# Side-chain replacements in a minibinder against Thioredoxin-like 1-2

The target was the thioredoxin domain of chloroplastic Thioredoxin-like 1-2 from Arabidopsis thaliana.

Target sequence: ANHLVDSLLNAGDRLVVLDFYSPGCGGCKSLHPKICQLAETNPNVMFLKVNQEELRTMCHGLNVHVLPFFKFYRGAEGKVCSFSCTIATINKFKKALDKHGS

Starting binder sequence: MSSKSIFKFLREVAKESDGLTIEEMIKLVEKKGKELSPNSKIKVSSESGEDYAKVTLEIGNIIFDFFVEKDKKTKKLRLVAYEPRKKKN

Here is the predicted structure of the unmutated complex.
């Protein structure tokens, strides 16, 4: 089982980015190097990958219906935004990081 | 509600929910919610499937979804994740 709850609790007030993916998702593969680059430049942000195939029931309950999909959580405020994006729309991701990331 | 008190609430739910049945978890969440915000109206609901459940606490203008795995044989729960969120508009 995935112990996502422990990671969420350990993040405290830090921004947490949940990155929903599956192994067969081409858009997820294309976006992955850019997400890694953003993670390296935002070390105070916790990036967590969630494999939709391993947590299918939970992802259904979370209304994750398209991949790649991202949810941003901030401490006790909880979910502060969510969206899908592609390489072409990566600025959406960067804006979310700027808005919520400190 | 302070950020510190919300994290205390979340840690207590995560720790104390392990191995509970859905009925026991609903009672736990209701109890902990009242401790978190005694003056707020509280509503606890749940959805349960074959191998999962979701327990939802509505308290003031905040909603907490608790996502749990359910053992098919024993019906005992293990908390996997939570999602705090604000009520819509």
């Amino acid at each position: 089982a995935n112990h996502l709850v422990d990671s969420l609790l350990n993040a405290g007030d830090r921004l947490v980015v949940l990155d929903f993916y599956s192994p067969g998702c081409g858009g997820c593969k294309s976006l992955h190097p850019k997400i890694c680059q953003l993670a390296e430049t935002n070390p105070n942000v916790m990036f967590l990958k969630v494999n939709q195939e391993e947590l299918r029931t939970m992802c259904h309950g979370l209304n994750v219906h398209v991949l790649p999909f991202f949810k941003f959580y901030r401490g006790a405020e909880g979910k502060v935004c969510s969206f899908s994006c592609t390489i072409a729309t990566i600025n959406k991701f960067k804006k979310a990081l700027d808005k919520h990331g400190s | 509600m302070s950020s510190k008190s919300i994290f205390k609430f979340l840690r207590e739910v995560a720790k104390e929910s392990d191995g509970l049945t859905i009925e026991e978890m609903i009672k736990l969440v209701e109890k902990k919610g009242k401790e978190l915000s005694p003056n707020s109206k509280i509503k606890v609901s749940s959805e349960s499937g074959e191998d999962y459940a979701k327990v939802t606490l509505e308290i003031g203008n905040i909603i907490f979804d608790f996502f749990v795995e359910k053992d098919k044989k024993t019906k005992k729960l293990r908390l996997v994740a939570y999602e705090p969120r604000k009520k819509k508009n």

Every structure and effect reported here came from computational prediction rather than measurement.

1. In silico, the binder replacement A14Y raised affinity over the starting design, which served as the first reference. In the binder's first helix, alanine had only grazed target V5 and L9. Tyrosine packed against both, reached target H3 and D6, and hydrogen-bonded to D6. This reach may have helped here, although contacts also shifted elsewhere. The design became the reference.

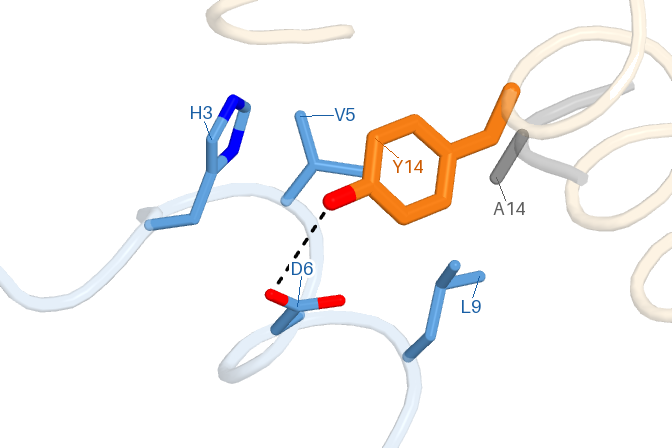
A14Y, with the old side chain gray, the new one orange, and target H3, V5, D6 and L9 blue. Each close-up shows one of several predicted models, with close polar atoms joined by dashes; the text follows the consensus of the predictions, so the two can differ.

2. Following Y52K, the binder was predicted to bind more weakly, and Y52 was retained. This second-strand tyrosine had rested against target T57 and H60, whereas lysine met only T57. A flexible chain probably covered that surface less well than a ring.

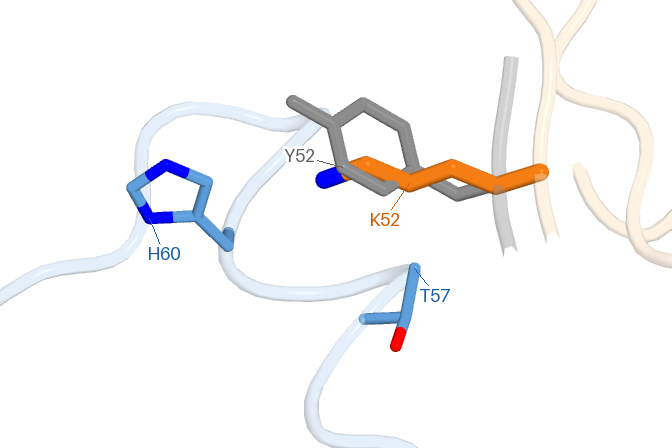
Y52K beside target T57 and H60.

3. Comparing Y14M plus D51T with the reference gave the reference a large advantage in predicted binding, and neither was kept. Methionine still packed against target V5 and L9 but lost H3 and D6, including the hydrogen bond. In a binder loop, threonine gave up the aspartate's marginal contact with target T57. The two effects could not be separated.

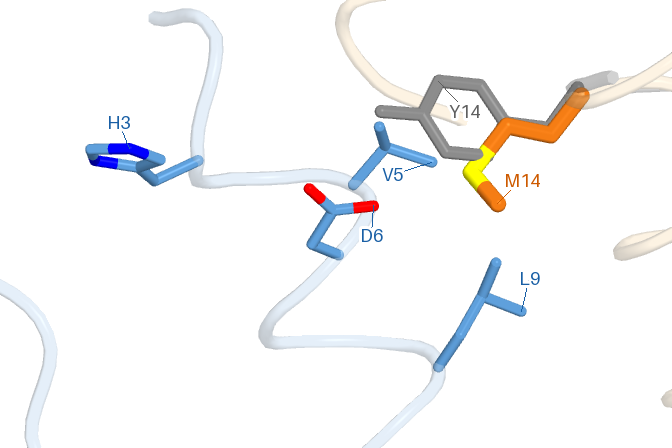
Y14M beside target H3, V5, D6 and L9.

4. In the calculations, V80Q raised affinity, and this design became the reference. Both side chains lay against target M58 from the binder's fourth strand. With glutamine, a backbone hydrogen bond to target V5 returned, as did packing between binder A81 and target L4, both lost in the first design. The benefit may therefore have come from how the strand sat.

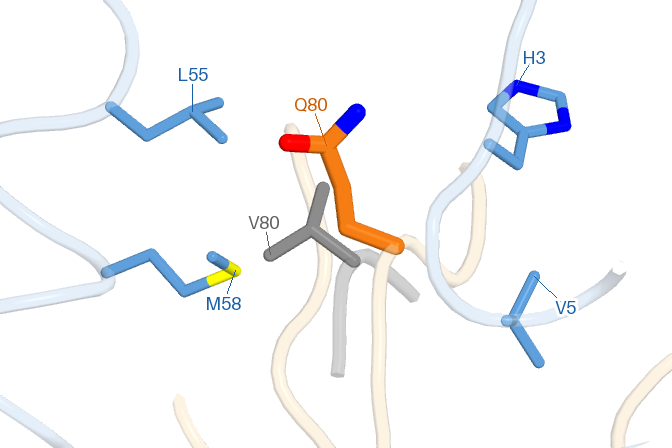
V80Q among target H3, V5, L55 and M58.

5. After P84A, modelled binding was far weaker, so proline stayed. This fourth-strand residue had packed against target G78 and shared a backbone hydrogen bond with K79, while alanine merely brushed target A76 to K79. Alanine could in principle make the same bond, but perhaps offered too little packing to hold the strand there.

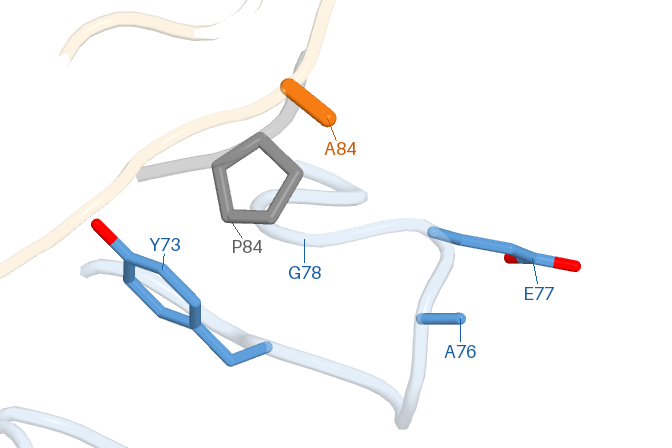
P84A near target Y73, A76, E77 and G78.

6. Between F7N and the reference, predicted binding strongly favored the reference, which was retained. From the first helix, phenylalanine had covered target G12, G75 and A76. Asparagine found no stable contact, and binder Q80 lost its backbone bond to target V5. Such small target residues leave backbone exposed, which probably suited a broad ring better than a short amide.

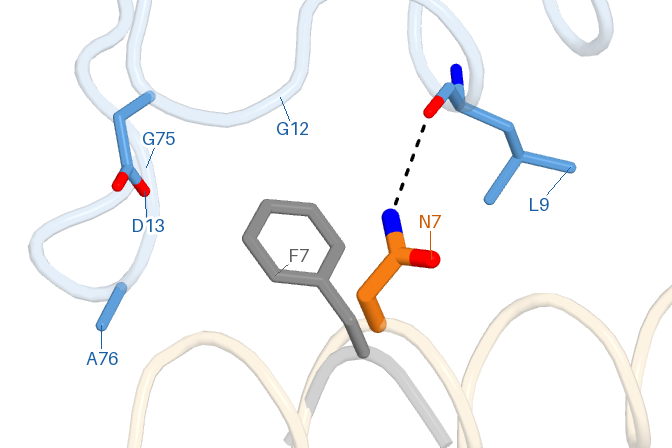
F7N facing target L9, G12, D13, G75 and A76.

7. In silico, Q80D lowered affinity and was discarded. Aspartate maintained contact with target M58 but lost the backbone bond to V5, and binder A81 moved from target L4 to M58. Aspartate's poor strand propensity, or its charge beside a nonpolar residue, may have been responsible.

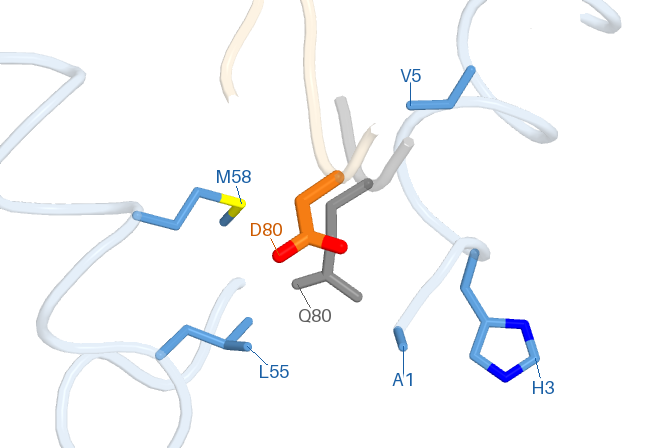
Q80D among target A1, H3, V5, L55 and M58.

8. Following R11V and R78Y together, the binder was expected to bind far more weakly, and both arginines were kept. Helical R11 had packed against target L9 and hydrogen-bonded to its backbone, while fourth-strand R78 had touched target H3. The new complex could not be modelled reliably, so the loss could not be traced to either replacement.

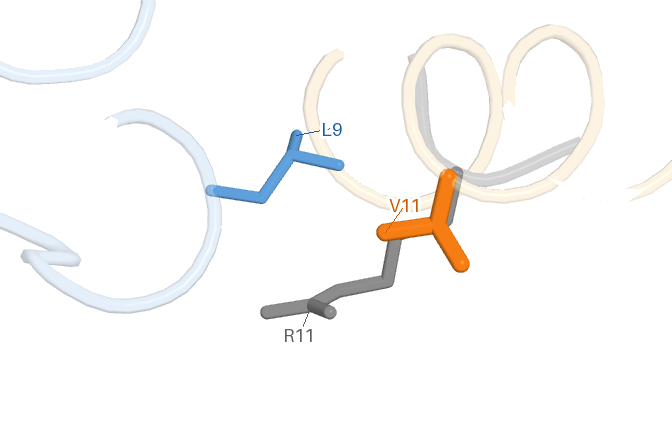
R11V beside target L9.

9. Set against the reference, K86W was at a large disadvantage in computed binding and was dropped. The fourth-strand lysine had lain against target E77, which tryptophan scarcely reached. Removing a positive charge near this glutamate may have mattered, but the small contact change did not explain so large an effect.

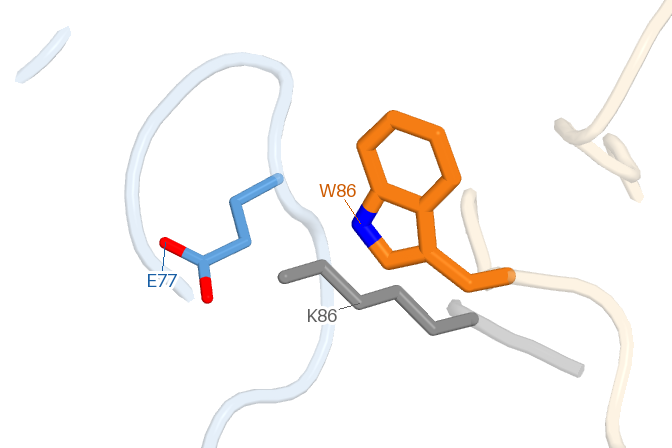
K86W beside target E77.

10. In the calculations, A81M raised affinity, giving a new reference. From the fourth strand, alanine had packed only against target L4, whereas methionine also reached L8, M58, L62 and Y73. Its long, flexible, nonpolar chain apparently filled a hydrophobic pocket, enough to outweigh the loss of the backbone bond between binder Q80 and target V5.

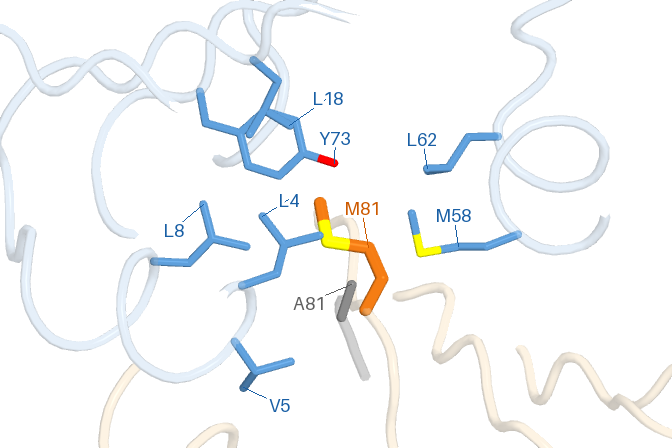
A81M among target L4, V5, L8, L18, M58, L62 and Y73.

11. After Y14L, predicted binding was far weaker, and tyrosine remained. The ring had by now been touching target N2, V5, D6 and L9. Leucine retained only the nonpolar pair, V5 and L9, and could not hydrogen-bond to D6. A backbone-mediated hydrogen bond between binder Y82 and target Y73 also disappeared, as in the Y14M design, suggesting a disturbance beyond the replaced residue.

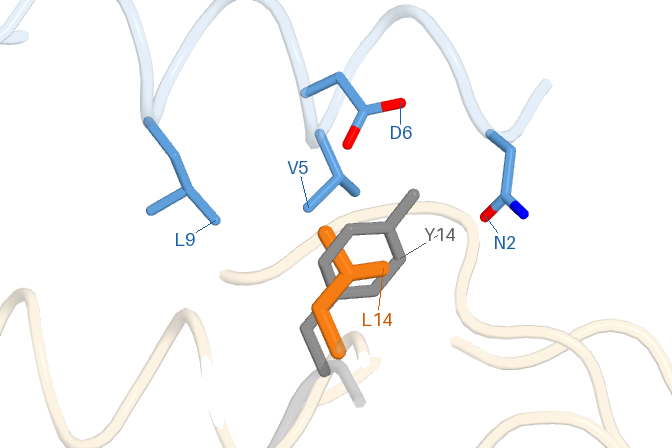
Y14L beside target N2, V5, D6 and L9.

12. M81V versus the reference gave the reference a large predicted advantage, so methionine was kept. It had contacted target L4, L8, M58, L62 and Y73, but no dependable binding geometry emerged with valine. Shortness alone was an unlikely cause, since alanine had been tolerated. Branching next to the backbone may have fitted poorly.

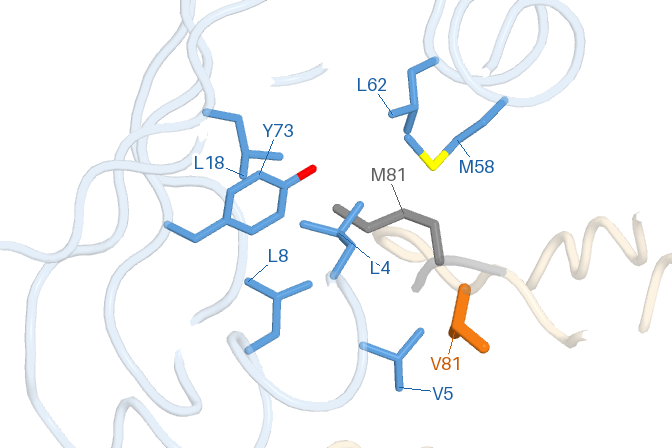
M81V among target L4, V5, L8, L18, M58, L62 and Y73.

13. In silico, Y82P lowered affinity sharply and was rejected. The fourth-strand tyrosine had packed against target V5, L8 and L9, with a backbone-mediated bond to Y73. Proline kept only V5, and binder Y14, Y52 and L79 also lost packing. Besides removing the ring, proline probably distorted the strand.

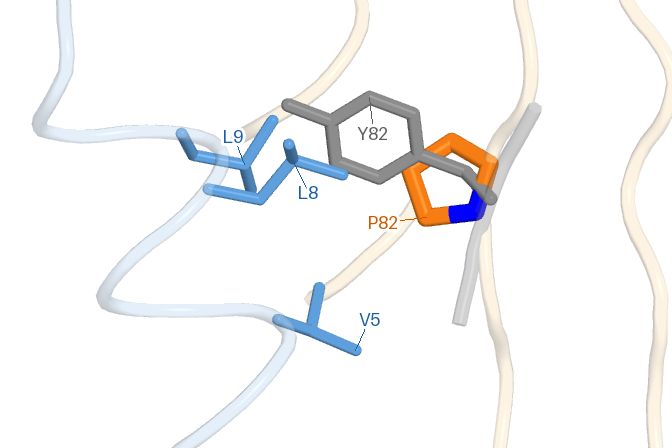
Y82P facing target V5, L8 and L9.

14. Following Y14A, the binder was predicted to bind about as strongly as before, and the reference kept Y14. Alanine lost target N2 and D6 and only skimmed V5 and L9. The contacts did not explain why this was tolerated when leucine was not. Tyrosine's earlier advantage may have faded once binder Q80 and M81 were present.

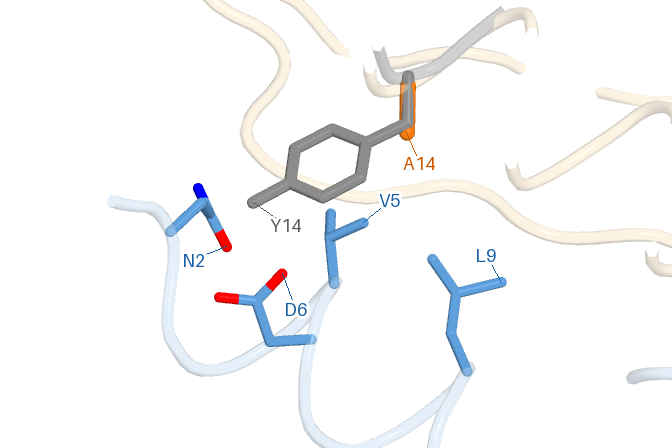
Y14A beside target N2, V5, D6 and L9.

15. Against the reference, P84I with R85Q had the advantage in predicted binding, and both fourth-strand replacements were carried forward. Isoleucine preserved proline's packing against target G78 and its backbone bond to K79. Glutamine hydrogen-bonded to target K79, where arginine had only grazed E77. Binder F7 and L10 also gained target L9, and binder M81 reached target L18, although binder Y82 lost its bond to target Y73. The fit may have tightened overall, but neither replacement could be credited alone.

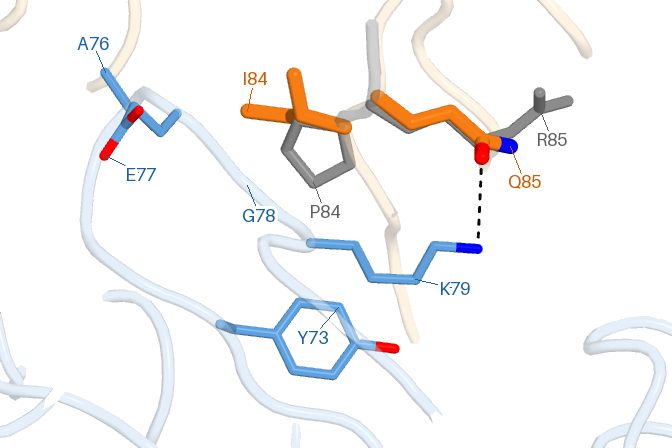
P84I and R85Q near target Y73, A76, E77, G78 and K79.

16. In the calculations, Y82W lowered affinity and was not adopted. Tryptophan touched target V5, L8 and L9 as tyrosine had. However, target L9 lost its packing with binder F7 and L10 and its hydrogen bond from binder R11. The larger ring may have crowded the binder's helix away.

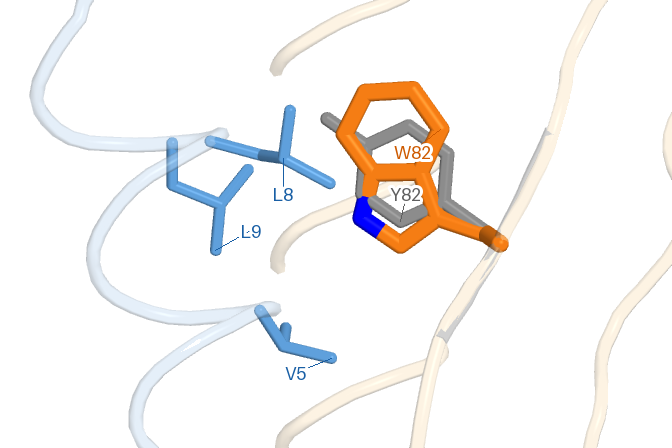
Y82W facing target V5, L8 and L9.

17. After I62K and Y82F, modelled binding was about as strong as before, and the reference stood. In the third strand, lysine hydrogen-bonded to the backbone of target A76, where isoleucine had made no lasting contact. Phenylalanine kept tyrosine's packing against target V5, L8 and L9. The hydroxyl thus seemed dispensable, although opposing effects of the two replacements could have cancelled.

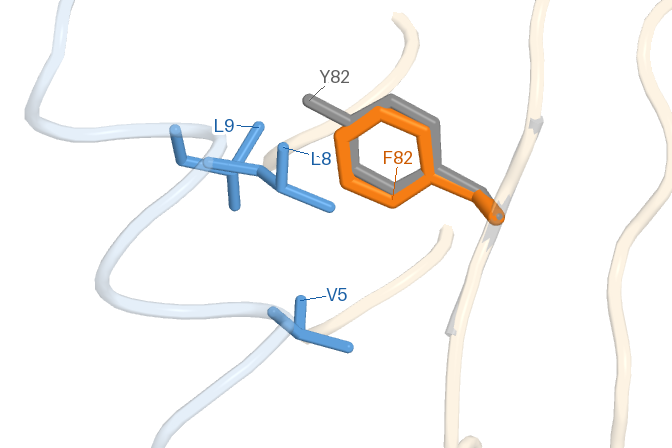
Y82F facing target V5, L8 and L9.

Design 15 was the best overall. It carried A14Y, V80Q, A81M, P84I and R85Q, had a confidently modelled interface, and was predicted to bind far better than the starting design.

Final binder sequence: MSSKSIFKFLREVYKESDGLTIEEMIKLVEKKGKELSPNSKIKVSSESGEDYAKVTLEIGNIIFDFFVEKDKKTKKLRLQMYEIQKKKN

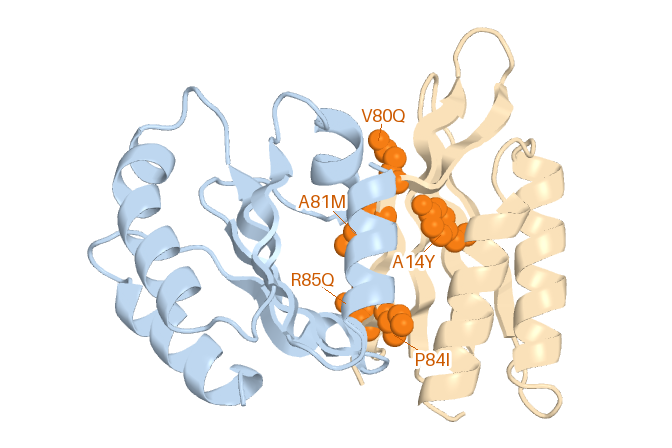
The final complex, with the target pale blue, the binder pale orange, and side chains that differ from the start as orange spheres.

The predictions favored an interface centered on the binder's fourth strand. Position 81 was best served by a long, flexible, nonpolar side chain, with methionine reaching target L4, L8, L18, M58, L62 and Y73. Position 82 suited a single aromatic ring against target V5, L8 and L9, and position 80 suited glutamine beside target M58. Binder I84 and Q85 were favored as a pair at target G78 and K79, as was binder K86 near target E77.

Outside that strand, the predictions favored aromatic rings at binder position 7, over target G12, G75 and A76, and at position 52, against target T57. Binder R11 and R78 were worth preserving, though they were only tested together. Position 14 accepted tyrosine or, in the later background, alanine. The binder replacements to avoid were leucine and possibly methionine at 14, asparagine at 7, lysine at 52, aspartate at 80, valine at 81, proline or tryptophan at 82, alanine at 84, and tryptophan at 86.